Fitting a nanobody to a kinase association domain

The surface this nanobody covers takes in a helical patch, several strands and their neighbouring loops, with hydrophobic side chains lying among charged ones. It belongs to an alphaproteobacterial protein containing a calcium/calmodulin-dependent protein kinase II association domain. All structures and outcomes here are computed predictions, plausible but untested by experiment.

Target sequence: MPTEKIAALLDDWGAALASGDPARIADLYAPDAVLLPTASYQIRLEPGQIRRYFRDIMQRNPSARFMEVHSRVFETVGINSGIYTFTMHRDDGTPFDLVCRFTFVYLLFDEVWKIIEHHSSIMPDQV

Starting nanobody: EVQVVESGGGLVQPGGSLRLSCAASGFSLSFIVNDMAWYRQAPGNQHERVAIIGNGGSTDYPDSVKGRFTISRDNAKNTGYLQMNSLKSEDTAVYYCARLTFNLDNLKDADYWGQGTQVTVSS

Modelled complex:
């Protein structure tokens, strides 16, 4: 039951990403969260940096599909690790995919899980 | 500097075949979005896309060439191909390879085109 709750947090994150509202997705992150984003080499250490990152990528109308998920819970710490695929859109509306690996680390604050660490990296090229 | 170079064009009789190649260089290994497309332009016409292939191998073709043209790619060689079979005089055009990429630094599209290779189908 606890691991199912941690896994379900990905649904909230995916819906927030697809919403086009950068404040909604940024609110899932704790105030001191660290984001190592897929589409930027800059680590984001402050809430405004995280919100601006999502504002920028939301111009590409992103959505995410979770391909593989491994959920673990350690008292007040939750971890989701796996593979997700982003669908994003070119300026002319043509879709394209980005396959990435992720780790989300959550901490429980007063019965609410918040992201304290998020790492996203491009899947290695196997060709 | 990114370079895209087509080859394999030429003169062929109706019903014949040609295989075009699209070699590219200068892309970073971190460019995972690098779709390849072939376009053609005949005199007096606008560009027409005749094939597209994504990094994962998905393809799409317009009805005018479907079943006759096959796009493929060899990611290890950073090279793509257009196999054109059952060629018709209406296929006569300059064929351009395009690499449709996404720039990770600024989250923008970046398209790179070759100079084109002439395909002429006549008896």
């Amino acid at each position: 039951m606890p691991t199912e709750k941690i896994a379900a947090l990905l649904d909230d994150w995916g819906a927030a990403l697809a919403s086009g509202d950068p404040a909604r997705i940024a609110d899932l992150y704790a105030p001191d969260a660290v984001l190592l984003p897929t589409a930027s080499y800059q680590i984001r250490l402050e809430p405004g940096q995280i919100r601006r990152y999502f504002r920028d990528i939301m111009q590409r109308n992103p959505s995410a599909r979770f391909m593989e998920v491994h959920s673990r819970v350690f008292e007040t710490v939750g971890i989701n690790s796996g593979i997700y695929t982003f669908t994003m859109h070119r300026d002319d509306g043509t879709p394209f995919d980005l396959v990435c690996r992720f780790t989300f680390v959550y901490l429980l604050f007063d019965e609410v899980w918040k992201i304290i660490e998020h790492h996203s990296s491009i899947m290695p090229d196997q060709v | 500097e990114v370079q895209v170079v087509e080859s394999g064009g030429g003169l062929v009789q109706p019903g014949g075949s040609l295989r075009l190649s699209c070699a590219a260089s200068g892309f970073s290994l971190s460019f995972i979005v690098n779709d390849m497309a072939w376009y053609r332009q005949a005199p007096g016409n606008q560009h027409e896309r005749v094939a597209i292939i994504g990094n994962g191998g998905s393809t799409d073709y317009p009805d005018s060439v479907k079943g006759r043209f096959t796009i493929s790619r060899d990611n290890a060689k950073n090279t793509g191909y257009l196999q054109m079979n059952s060629l018709k005089s209406e296929d006569t055009a300059v064929y351009y390879c395009a690499r449709l990429t996404f720039n990770l630094d600024n989250l923008k599209d970046a398209d790179y085109w070759g100079q084109g290779t002439q395909v002429t189908v006549s008896s």

Numbering runs sequentially along each chain, without an antibody scheme. Every edit is to the binder, and each variant is built on the incumbent, the best design so far.

What happens with I32->L in CDR1 plus L100->I and L107->V in CDR3? The variant ranks lower than the start and cannot be placed reliably on the target. Originally, binder I32 rests on target I122, and binder L100 grazes target R90. Binder L107 lies against target D56 and I57 while making a backbone hydrogen bond to target R60. All three edits preserve hydrophobicity, so shape may be the problem, though no single edit can be blamed.

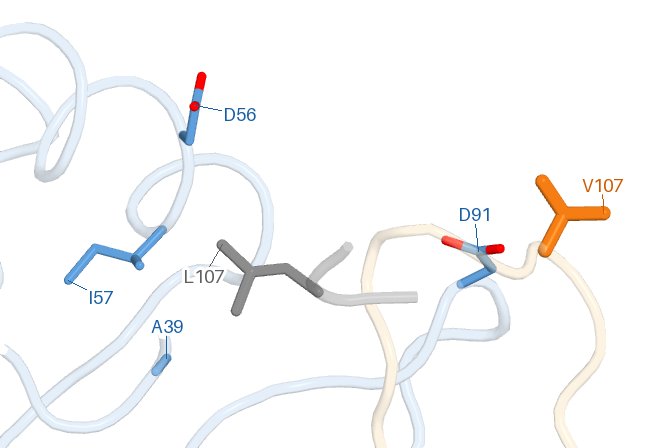
L107->V laid onto the earlier pose, with the old side chain gray, the new one orange, and target A39, D56, I57 and D91 blue. Throughout, dashed lines are the polar contacts of just the one model drawn; the text counts only contacts that most of the models share.

How does A110->Y in CDR3 fare? It brings a predicted gain and is carried forward. Neither alanine nor tyrosine holds a lasting contact with the target, so direct contacts do not explain the result. Binder L104 newly reaches target L98, which suggests an indirect effect on the loop.

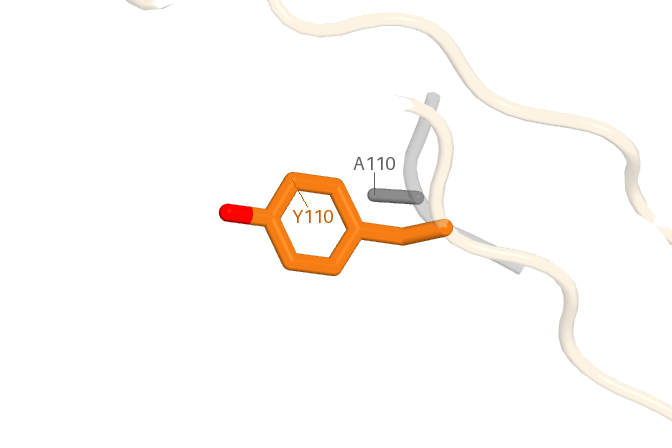
A110->Y, with no target residue near enough to draw.

What does D105->W in CDR3 do? Computed binding goes down. The tryptophan meets only target Y41, the loop residue the aspartate already touches, and binder L104 loses target L98. The added bulk may shift CDR3 without finding a new partner.

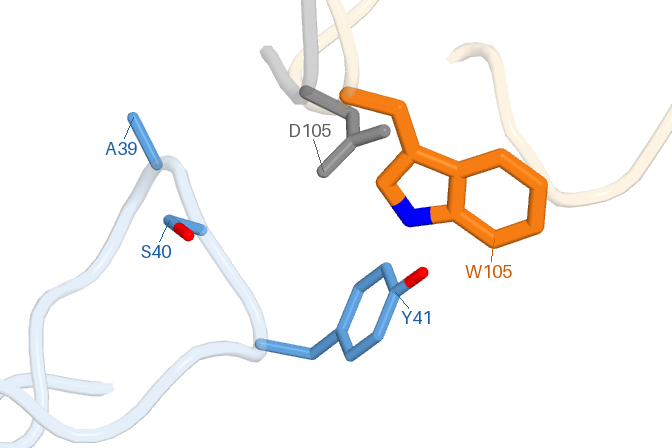
D105->W beside target A39, S40 and Y41.

What follows from L104->V, L107->D and D111->Y, all in CDR3? The predicted loss is large, and no dependable pose emerges. In the incumbent, binder L104 nestles among target A39, L98 and I122, binder L107 covers target D56 and I57, and binder D111 forms a salt bridge with target R90. Shortening a hydrophobic side chain, putting an acid beside target D56 and removing a charge pair could each contribute.

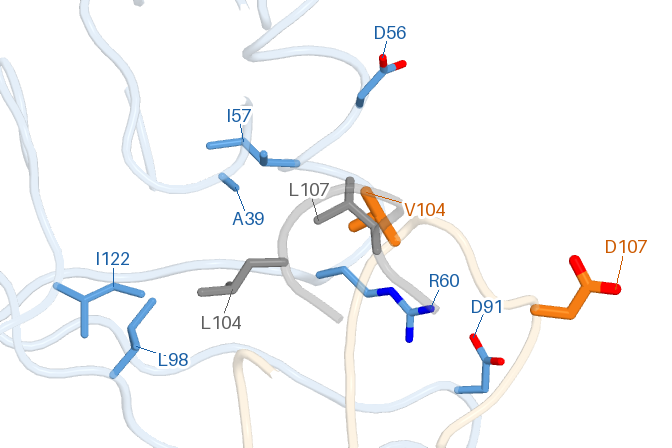
L104->V and L107->D laid onto the earlier pose, with target A39, D56, I57, R60, D91, L98 and I122.

How does the CDR3 edit F102->L compare? It scores far below the incumbent, with its placement uncertain. The phenylalanine sits against target R60, M88 and F96, spanning helix and strands. Leucine is also hydrophobic, so the site probably depends on the ring's size or flat face.

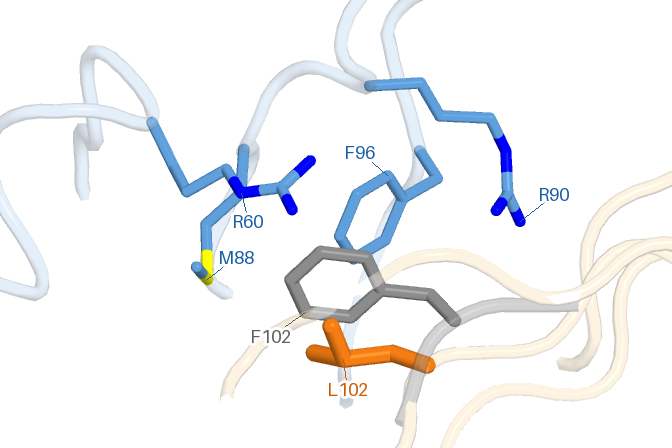
F102->L among target R60, M88, R90 and F96.

What about D111->E, which lengthens a CDR3 acid by one carbon? This variant ranks lower. The aspartate's salt bridge to target R90 disappears, the glutamate finds no stable partner, and binder D35 pairs with that arginine instead. Since the charge is unchanged, geometry is the likelier cause.

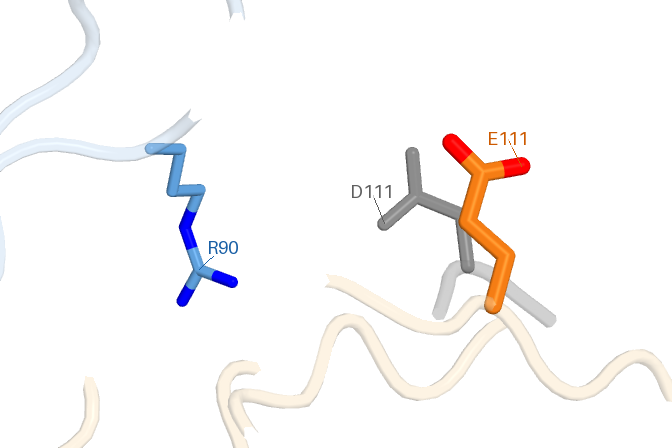
D111->E near target R90.

What comes of combining D35->M in CDR1 with D105->W? Computed binding goes up, and both edits join the incumbent. Where binder D35 only brushes target F96, methionine lies against both target R90 and F96. Binder W105 now spreads across target A39, S40 and Y41, and binder R49 gains a hydrogen bond to target T94. Only the methionine separates this from the earlier tryptophan variant, so it helps in this setting, perhaps because a flexible nonpolar chain suits an aromatic ring and an arginine's stem. The tryptophan's own share remains unclear.

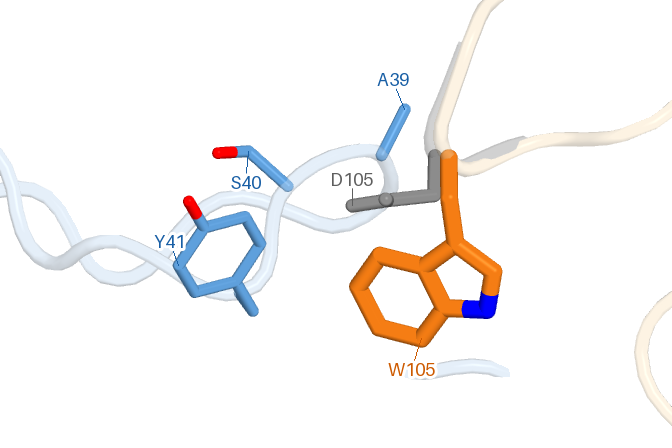
D105->W in the paired variant, with target A39, S40 and Y41.

Where does L100->G in CDR3 rank? It falls far below the incumbent and has no trustworthy pose. Binder L100 by now leans on target R90. Glycine removes that side chain and frees the backbone, which may loosen the base of the loop.

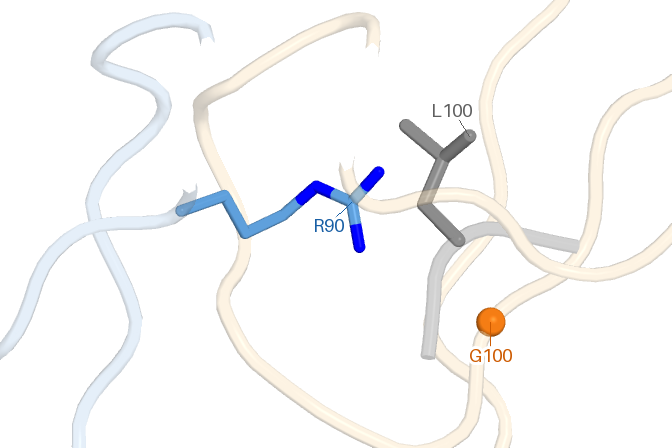
L100->G laid onto the earlier pose, beside target R90.

How do S30->T in CDR1, W105->Y and D109->N in CDR3 work out together? The result is a predicted loss. Binder position 30 stays unengaged, and the smaller ring at 105 only skims target A39 and S40. Binder N109 hydrogen-bonds to target D91 and no longer puts a like charge beside it, but gives up the aspartate's salt bridges to target R60 and R90. Binder R49 also loses target T94. Reduced packing and lost charge pairing are both plausible causes.

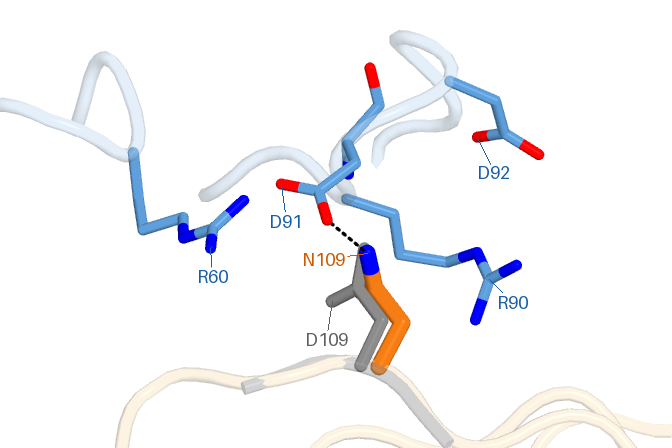
D109->N with target R60, R90, D91 and D92.

What is the effect of S30->G, L104->R and D111->E? Computed binding drops steeply. At binder position 104, arginine keeps target A39 but loses target I122, and its charge may suit that nonpolar patch poorly. Binder E111 retains the salt bridge to target R90 this time, but approaches the like charge of target D92. Binder position 30 still has no partner. Elsewhere, binder I32 gains target L98, while binder R49 and L100 lose their contacts, so the cause may be shared.

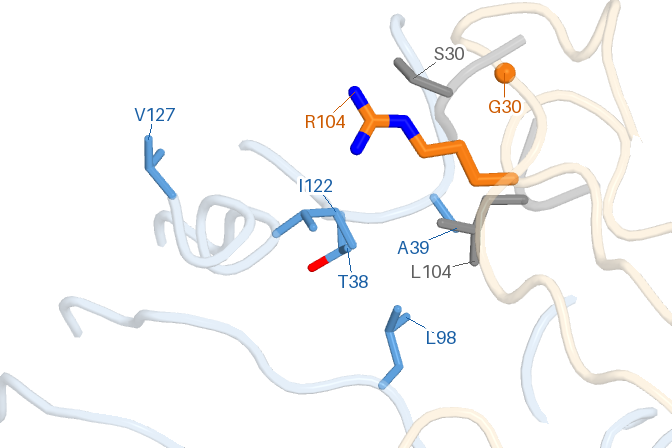
L104->R and S30->G with target T38, A39, L98, I122 and V127.

What does S30->I do alone? It ranks about level, and the incumbent stays. Neither side chain engages the target consistently, which fits a position at the margin of the interface.

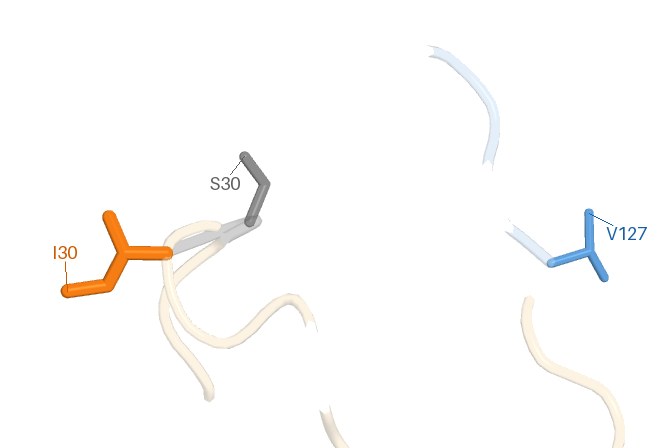
S30->I with target V127.

How do V33->L in CDR1 and W105->L fare? The pair scores below the incumbent. Binder L33 keeps target F96 and adds target L98, whereas binder L105 keeps target Y41 but lets go of target A39 and S40. Poorer coverage of that loop may outweigh the added strand contact, although the two edits are not tested separately.

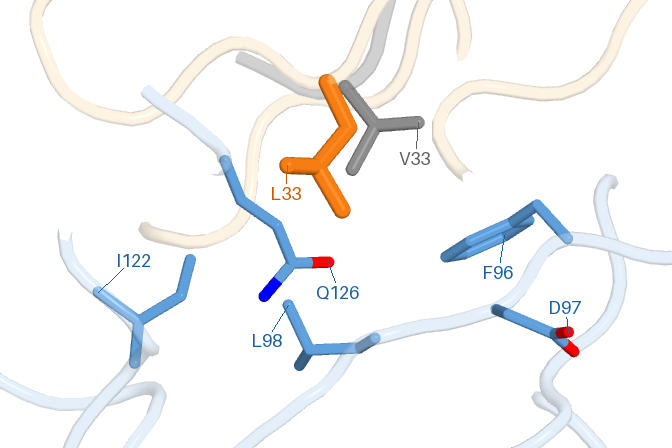
V33->L with target F96, D97, L98, I122 and Q126.

What happens with F102->E? There is a large predicted loss, and the binder's position becomes uncertain. Glutamate could in principle pair with target R60, but it offers little to the nonpolar target M88 and F96. Together with the leucine result, this suggests that the aromatic ring matters.

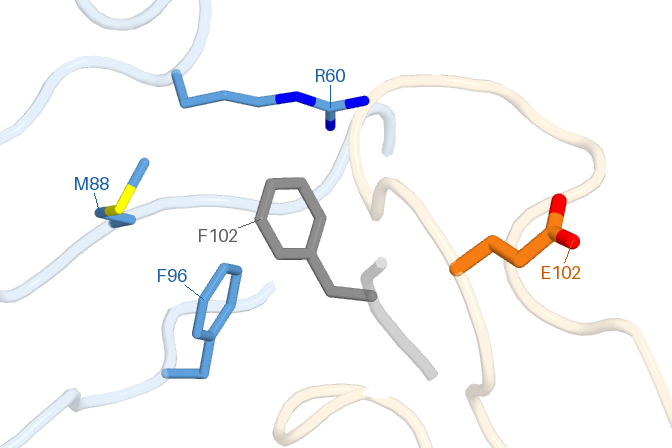
F102->E laid onto the earlier pose, with target R60, M88 and F96.

What do G54->L, G56->L and S58->K do in CDR2? The variant ranks higher and becomes the incumbent. None of the old residues holds a regular contact. Now binder L56 rests on target D97 and binder L54 lightly touches target T94 and P95, while binder K58 remains free. Binder N55 settles against target F96 and binder D109 against target D91, though binder R49 loses target T94 and binder L104 loses target I122. Broader coverage of the strand may explain the gain, which belongs to the edits as a group.

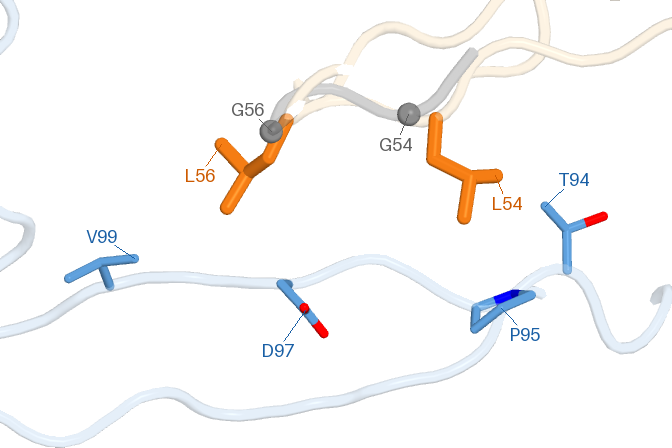
G56->L and G54->L along target T94, P95, D97 and V99.

How do I52->A and N55->Y in CDR2 compare? They score far below the incumbent and yield no reliable pose. Binder I52 has only a glancing contact with target T94, but binder N55 touches target F96 and hydrogen-bonds to the backbone of target D97. Tyrosine may be too large to keep that bond, and alanine may leave the loop less supported.

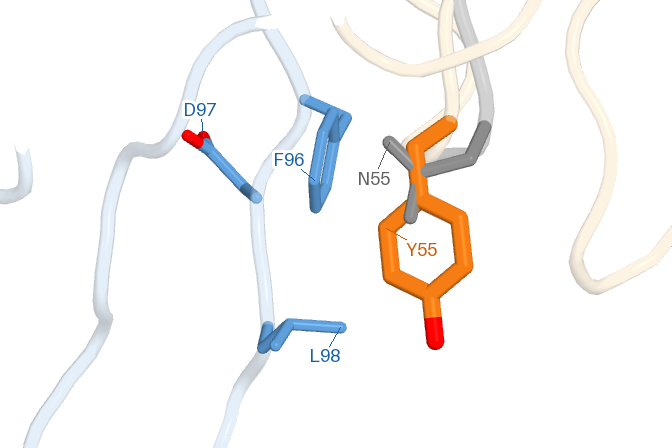
N55->Y laid onto the earlier pose, with target F96, D97 and L98.

What results from D111->N? Computed binding is essentially unchanged, so the incumbent keeps its aspartate. A hydrogen bond to target R90 replaces the salt bridge, and binder Y110 adds a backbone hydrogen bond to the same arginine. A short polar side chain appears sufficient here, even without charge.

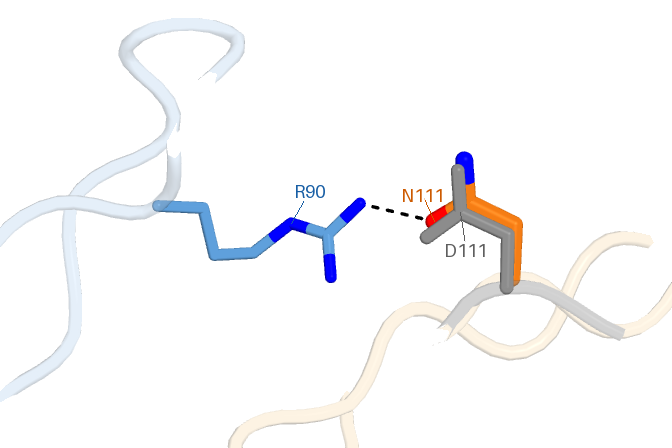
D111->N beside target R90.

The best design carries D35->M, G54->L, G56->L, S58->K, D105->W and A110->Y. It ranks far higher than the start, and its interface is predicted with moderate confidence.

Its sequence: EVQVVESGGGLVQPGGSLRLSCAASGFSLSFIVNMMAWYRQAPGNQHERVAIILNLGKTDYPDSVKGRFTISRDNAKNTGYLQMNSLKSEDTAVYYCARLTFNLWNLKDYDYWGQGTQVTVSS

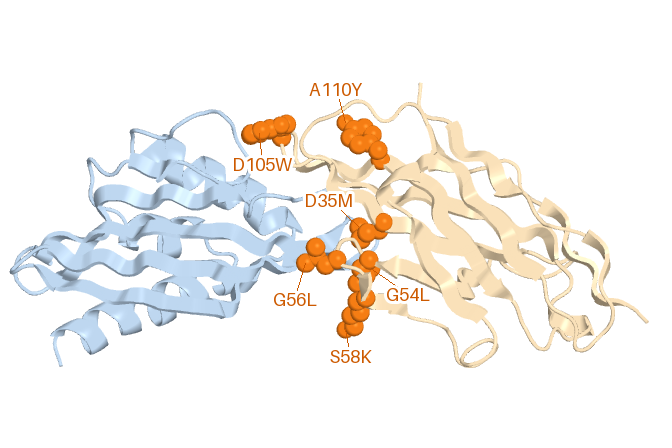
The whole final complex, with the target pale blue, the binder pale orange, and side chains that differ from the start as orange spheres.

The predictions favor a binder that surrounds target R90 and F96 and extends CDR3 over the neighbouring helix and loop. The clearest preferences are phenylalanine at binder position 102, against target R60 and F96, and a substantial side chain such as leucine at 100, against target R90. Methionine at binder position 35 joins binder V33 on target F96, and in its company tryptophan at 105 covers target A39 to Y41. Binder position 111 suits a short polar partner for target R90, either aspartate or asparagine.

With less certainty, because the evidence comes from combined edits, the predictions favor leucines at binder positions 104 and 107, an aspartate at 109 facing target R60, and leucines flanking binder N55 along the target strand. They disfavor leucine or glutamate at binder position 102, glycine at 100, glutamate at 111 and tryptophan at 105 without the methionine. Charged or shortened side chains at 104 and 107, and a bulky ring at 55, are probably also best avoided.